# A nanobody against a Methanobrevibacter protein adenylyltransferase

Target, protein adenylyltransferase from Methanobrevibacter: MNRKEIAIDFANSLNHPEIEKIILFGSVARGDDTEDSDIDVIIFVANERDEFKINDDVYTKVMDIVCNNMEYISAKIININHYNKYKHNAFYSNVDKEGVILA

Starting nanobody, numbered sequentially along the chain: QVQLQESGGGLVQAGGSLRLSCAASGQTDSILFTGWFRQAPGKEREFVALIIWGNGRTYYADSVQGRFTISRDNAETTVYLQMNSLKPEDTAVYYCAARSRISGRGGRVFQYWGQGTQVTVSS

Folding the sequences together gives this model.
């Protein structure tokens, strides 16, 4: 299973109403990943405290992918309001430029 | 830099037990998780168990669930694999591996690997 398929399956497995969207970014999204690359994913949640509601499930699924596929999803859980307030910073600008919406 | 050294391998009869150790040295405060892998002759290397250093959560391959226990003393840099009810199918070279938060060095999921220790389970 290729890394984009792994990322799509990961995103589809996250059935939480708190999630606003999930974005693949970084080298896998650009298509220039190497053997040593991680799979970079951002999970946007609606409210500041919503990370704690999903954190355990996200982490469990990240570790399942380590065990089953020998791939590492570097998942970041970010408040959508923080993103909207600071969306022109260098990091979010790169995510907007190269990111692929997974969910 | 992290260095890993396995010990505790050997020959054991089926139904017996062994305890493997993975001693870490170097920048051990940077370790996120440690795993055990094994490789039998002619087979691909396979995941056995994983422990997360920050919260102690553990994960196991289905083939070893209930028989093997991975552990770490919070004050120690050594990770253990307690292997009970051993079967001939558990015969393999066992490797420990770790992922660090500090290193940008390559390596797929695991950046640091030990040299391996042989476990042989006789009938």
């Amino acid at each position: 299973m290729n890394r984009k398929e792994i990322a799509i399956d990961f995103a589809n497995s996250l059935n939480h109403p708190e999630i606003e969207k999930i974005i693949l970014f970084g080298s896998v999204a650009r298509g220039d990943d190497t053997e040593d690359s991680d799979i970079d994913v951002i999970i946007f949640v609606a409210n500041e405290r919503d990370e704690f509601k999903i954190n355990d499930d996200v982490y469990t699924k990240v570790m399942d992918i380590v065990c089953n596929n020998m791939e590492y999803i570097s998942a970041k859980i970010i408040n959508i309001n923080h993103y909207n307030k600071y969306k022109h910073n260098a990091f979010y600008s790169n995510v907007d430029k190269e990111g692929v919406i997974l969910a | 830099q992290v260095q890993l050294q396995e010990s505790g391998g050997g020959l054991v009869q089926a139904g017996g037990s062994l305890r493997l150790s993975c001693a870490a040295s170097g920048q051990t405060d940077s370790i996120l998780f440690t795993g055990w892998f094994r490789q039998a002759p002619g087979k691909e290397r396979e995941f056995v168990a994983l422990i997360i250093w920050g919260n102690g959560r553990t994960y196991y391959a289905d083939s070893v669930q209930g028989r093997f226990t991975i552990s770490r003393d919070n004050a120690e840099t050594t990770v253990y694999l307690q292997m009970n009810s051993l079967k001939p199918e558990d015969t393999a070279v066992y490797y420990c591996a770790a992922r660090s938060r500090i290193s940008g060095r390559g390596g797929r999921v695991f950046q640091y690997w030990g040299q391996g220790t042989q476990v042989t389970v006789s009938s």

All structures and binding outcomes here are computed by a model, and none is measured.

## CDR3 and CDR1 at the target surface

The binder's V109, in CDR3, rests against target V66, M70, E71 and Y72. How does V109P compare with the starting design?

It ranks about the same, so the start remains the running best. Proline loses target Y72 but keeps the other contacts, suggesting that its compact nonpolar ring can stand in for valine in this design.

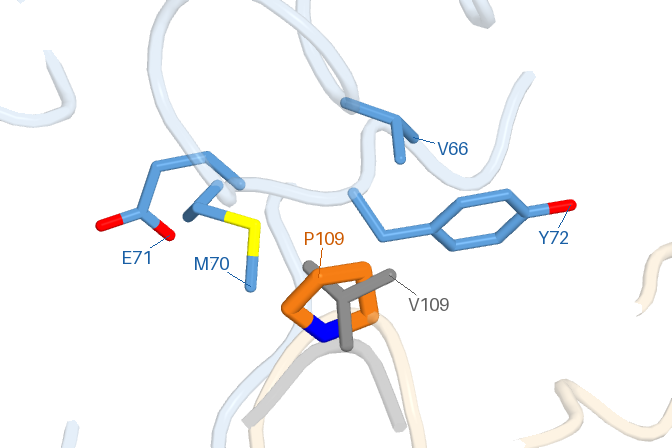
V109P is shown with target V66, M70, E71 and Y72, with the old side chain gray, the new one orange and target residues blue. Throughout, dashed lines are the polar contacts of just the one model drawn; the text counts only contacts that most of the models share.

In CDR1, the binder's F33 lies against target Y72. What does adding a hydroxyl through F33Y do?

The ranking hardly moves, and F33 stays. Tyrosine reaches target M63 and V66 as well as Y72, while target D36 gains a backbone hydrogen bond with binder G107 and a salt bridge with binder R108. Extra modelled contacts need not make a better design.

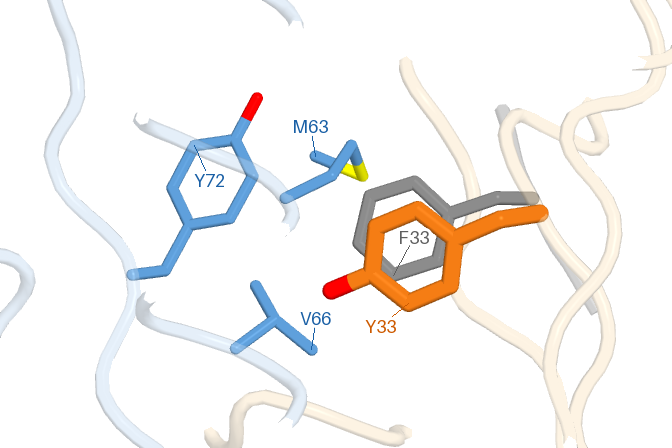
F33Y is shown with target M63, V66 and Y72.

The binder's G106, in CDR3, only grazes target D36. How does G106D fare?

This mutant ranks level with the running best and is dropped. Aspartate also just grazes D36, so the like charges may stay too far apart to matter.

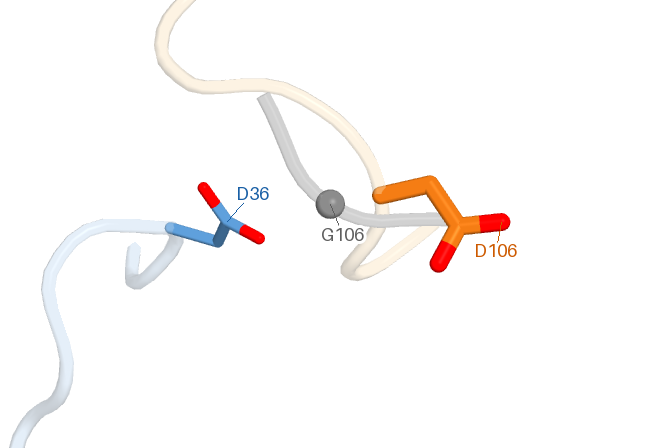
G106D is shown beside target D36.

The ring of binder F110, in CDR3, sits against target V66 and M70. What follows from F110T?

It ranks far lower and is discarded. The model cannot place this mutant reliably, so its contacts are unknown. A small, polar threonine probably cannot cover the hydrophobic patch as phenylalanine does.

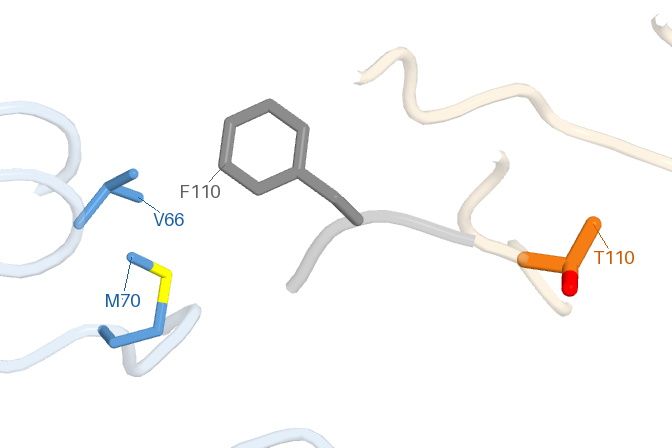
F110T is laid onto the earlier design's pose, with target V66 and M70.

The binder's R99, in CDR3, forms a salt bridge with target D38 and leans on target Y72. Where does R99I rank?

Lower than the running best, so arginine stays. No dependable bound arrangement emerges. Isoleucine offers nonpolar surface but cannot pair with an aspartate, which likely accounts for the drop.

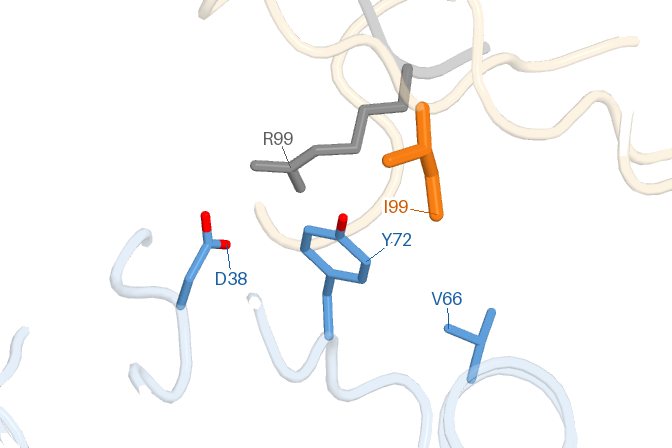
R99I is shown with target D38, V66 and Y72.

## CDR3 beside the target's acidic loops

Binder position 106 is still glycine, in marginal contact with target D36. What happens with G106K?

The mutant ranks higher and becomes the running best. Lysine settles against D36. Nearby, binder R108 gives up its packing with target E35 but gains hydrogen bonds from its own backbone to target D36 and to the backbone of target M70. Since aspartate at 106 brings no gain, lysine's reach or positive charge plausibly suits this acidic loop.

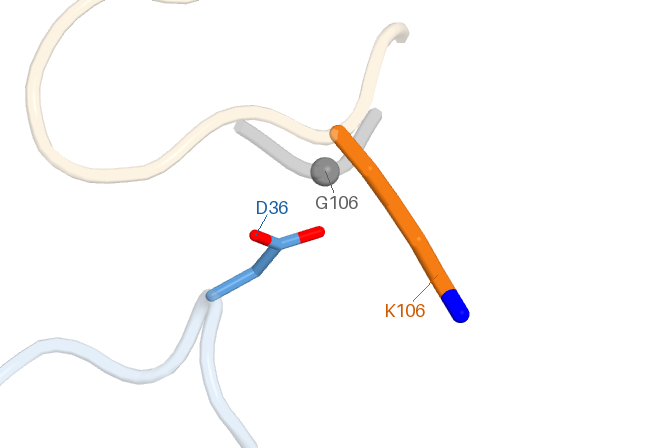
G106K is shown beside target D36.

Along with those hydrogen bonds, binder R108 makes a salt bridge with target E71 and sits near the like charge of target R3. How does R108Q compare?

It ranks lower and is not kept. Glutamine only brushes target E35 and D36, and binder L50 loses contact with target M63. Any relief from repulsion by R3 seems outweighed by the lost salt bridge and hydrogen bonds.

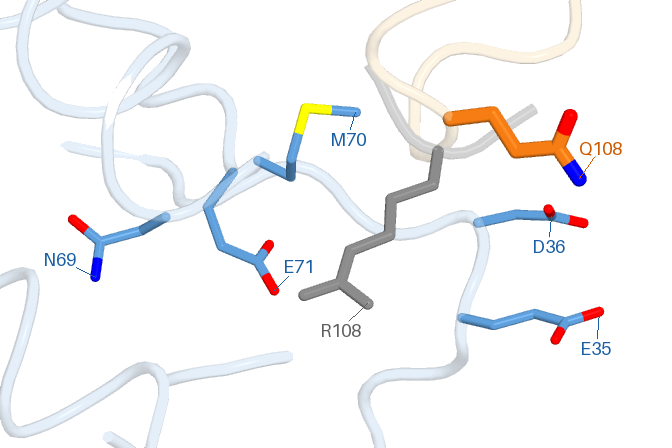
R108Q is shown with target E35, D36, N69, M70 and E71.

With K106 in the binder, its V109 still meets target V66, M70, E71 and Y72. What does V109P do in this background?

Here it ranks lower, and valine stays. Proline again loses target Y72, and binder R108 also loses its hydrogen bonds to target D36 and M70. The starting design lacks those bonds, which may explain why proline's constrained backbone is tolerated there and costly here.

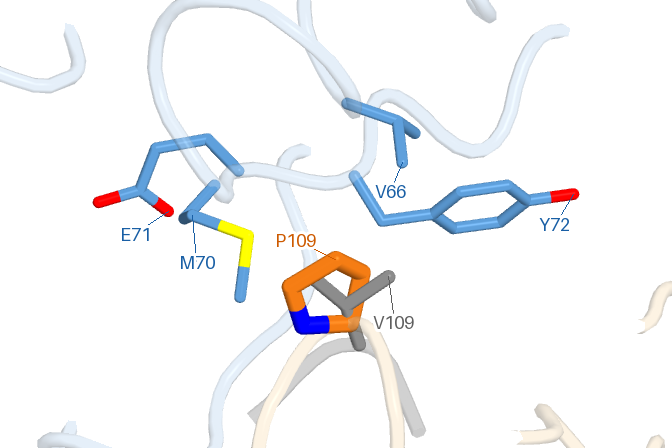
V109P is shown with target V66, M70, E71 and Y72.

## Around the target's Y72

Binder R99 continues to pair with target D38 and lie along target Y72. How does an aromatic replacement, R99F, fare?

The mutant ranks far lower, has no trustworthy placement and is dropped. A ring could in principle stack with Y72, but that apparently cannot make up for the charge pair.

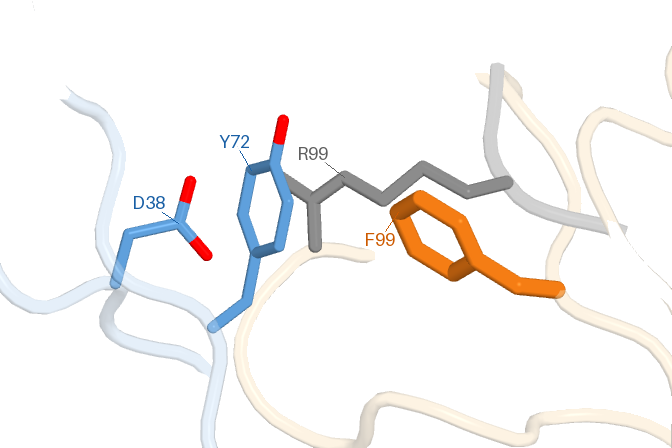
R99F is shown with target D38 and Y72.

The binder's L32, in CDR1, makes only glancing contact with target Y72. What comes of shortening it through L32V?

The rank is essentially unchanged, and leucine stays. Valine has no consistent contact with the target, which suggests that leucine contributes little to begin with.

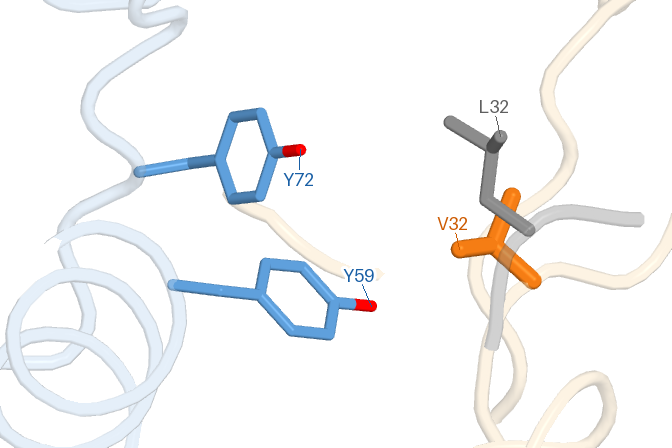
L32V is shown with target Y59 and Y72.

R99N puts a short, neutral amide where the binder's arginine meets target D38 and Y72. Where does this mutant land?

It ranks far lower, with no reliable pose, and is set aside. With isoleucine, phenylalanine and asparagine all ranking below arginine, the position probably needs its combination of length and positive charge.

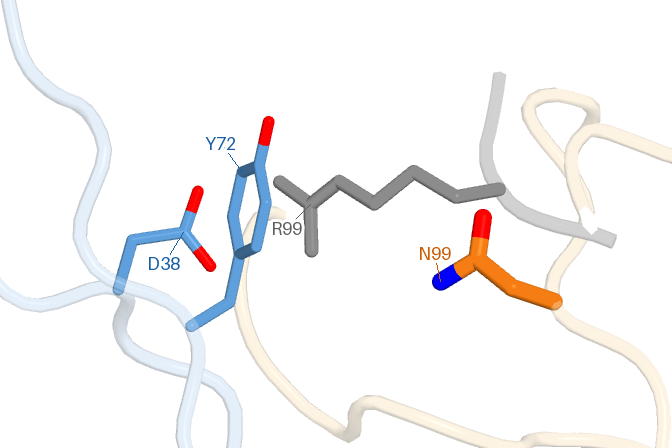
R99N is shown with target D38 and Y72.

Binder V109 sits among target V66, M70, E71 and Y72. What is the effect of V109N, which brings a polar side chain of similar size?

The design ranks far lower, so valine is retained. The model finds no convincing complex. Burying an amide against mostly nonpolar neighbours likely costs hydrogen bonds to water, a penalty that valine and proline avoid.

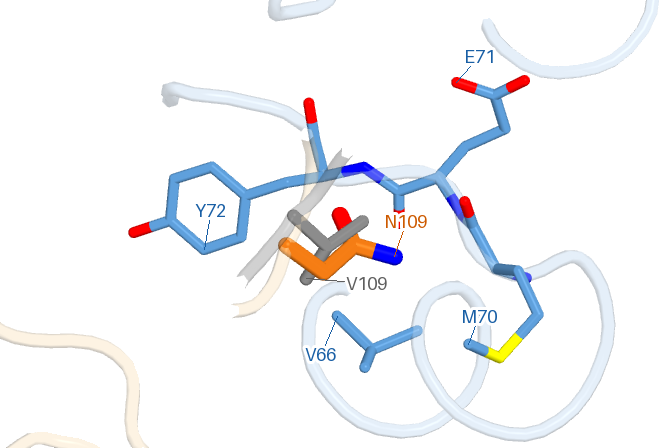
V109N is shown with target V66, M70, E71 and Y72.

Back in CDR1, binder L32 still just skims target Y72. How does L32E compare?

It ranks far higher, and the running best now carries both L32E and G106K. Glutamate hydrogen-bonds to target Y59 and Y72 and lies against both. Binder F33 also gains contact with target V66, and binder I52 with target Y59. A long side chain with a polar tip plausibly suits these tyrosines, offering hydrogen bonds that leucine and valine side chains cannot.

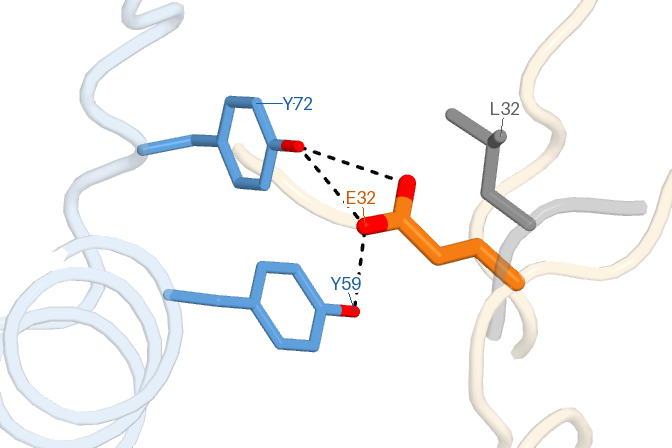
L32E is shown with target Y59 and Y72.

## The CDRs along the target's loops and helix

The binder's G107, in CDR3, lightly touches target D36. What does G107K do?

This mutant ranks far lower and is discarded. Lysine still hardly meets D36. Binder R108 gains packing with target E35 and binder F110 with target V66, while binder E32 loses its packing with target Y72. These shifts do not explain so large a drop, though the loop may need a backbone shape that glycine adopts most easily.

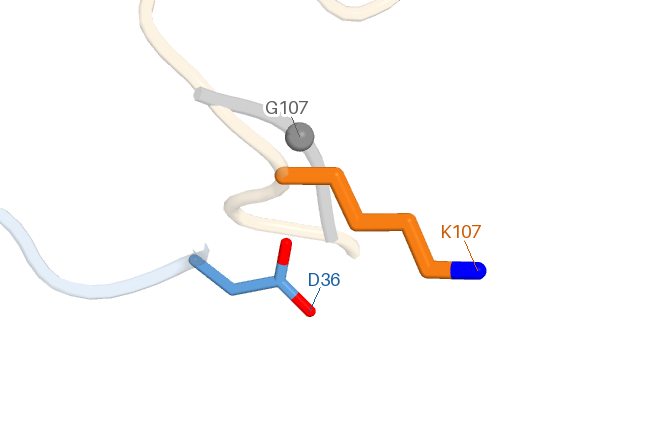
G107K is shown beside target D36.

The binder's own Y59, in CDR2, rests on M63 and C67 of the target helix. What happens when Y59F removes its hydroxyl?

The two designs rank alike, and tyrosine stays. Phenylalanine keeps the same contacts, so the ring appears to be what matters. Binder F110 gains target V66 and binder W113 gains target M70. Binder E32 loses its packing with target Y72 here too, making that loss a poor explanation for G107K.

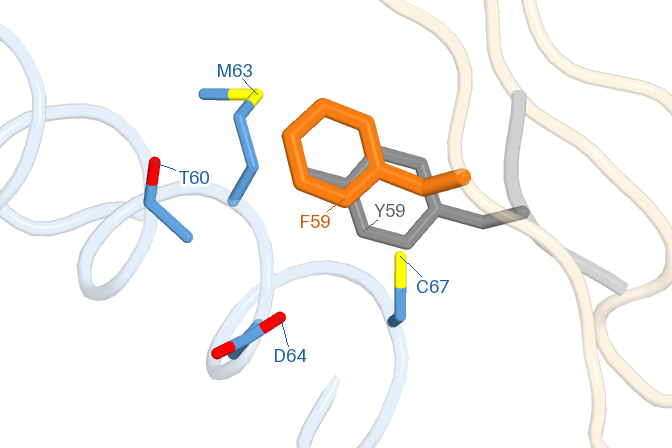
Binder Y59F is shown with target T60, M63, D64 and C67.

In the running best, binder R108 forms salt bridges with target E35 and E71, hydrogen-bonds to target D36 and M70, and remains near target R3. Where does R108L rank?

Far lower, so arginine is kept. Leucine makes only faint contact with E35 and D36, and binder E32 loses its packing with target Y72. Binder K106 reaches target D38 and binder G107 gains a backbone hydrogen bond with D36, without rescuing the design. As with glutamine, losing arginine's polar network is the likely cause, and a nonpolar side chain may suit these acidic surroundings even less.

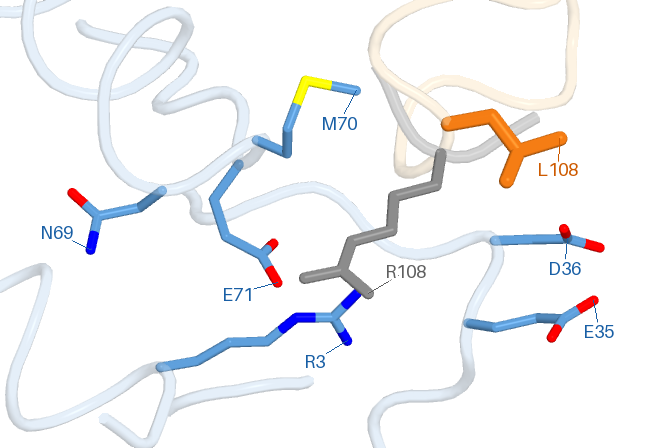
R108L is shown with target R3, E35, D36, N69, M70 and E71.

Binder E32 hydrogen-bonds to and lies against target Y59 and Y72. What follows when E32Q removes its charge?

The ranking holds about steady, and E32 stays. Glutamine keeps only a slight contact with Y72, while binder F110 gains target V66. The contacts do not explain the tie, which cautions against crediting the L32E gain to charge or to those particular hydrogen bonds. The length and polarity shared by glutamate and glutamine may matter more.

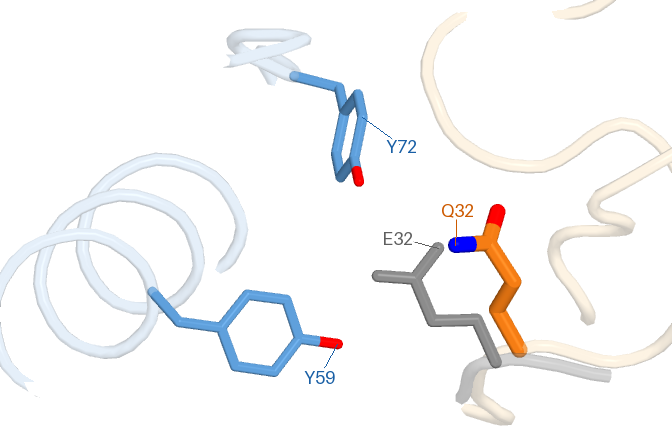
E32Q is shown with target Y59 and Y72.

## The interface as a whole

The best design overall carries L32E and G106K. It ranks far higher than the start, and its interface is predicted with moderate confidence.

Final nanobody: QVQLQESGGGLVQAGGSLRLSCAASGQTDSIEFTGWFRQAPGKEREFVALIIWGNGRTYYADSVQGRFTISRDNAETTVYLQMNSLKPEDTAVYYCAARSRISGRKGRVFQYWGQGTQVTVSS

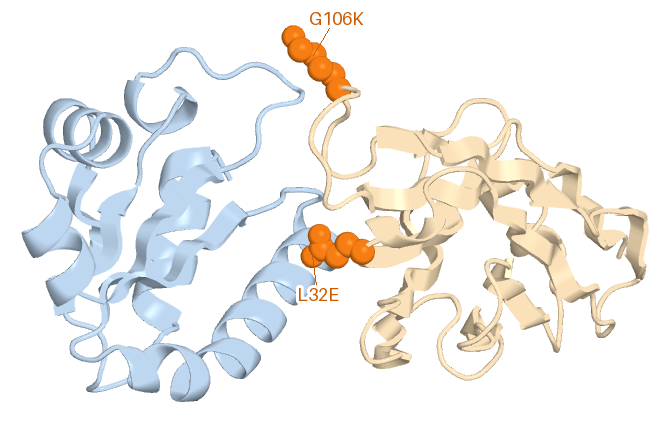
The final complex is shown with the target pale blue, the binder pale orange and the side chains changed by L32E and G106K as orange spheres.

The predictions favor a binder that covers the target's hydrophobic M63, V66, C67 and M70 with nonpolar side chains. In the binder, that means a compact valine at 109 and a large ring at 110, with either tyrosine or phenylalanine at 59 and 33. Binder F37, F47, L50, I52 and R57 also contact the target in the model, but no mutant tests them.

Facing the target's acidic E35, D36, D38 and E71, the predictions favor positive charge at particular binder positions: arginine at 99 and 108, and lysine at 106, with glycine kept at 107. Beside target Y59 and Y72, they favor a long polar side chain at binder position 32, where glutamate and glutamine rank alike.

The changes predicted to hurt are trading either arginine for a neutral residue, putting small polar residues at 109 or 110, placing lysine at 107, and introducing proline at 109 once K106 is present.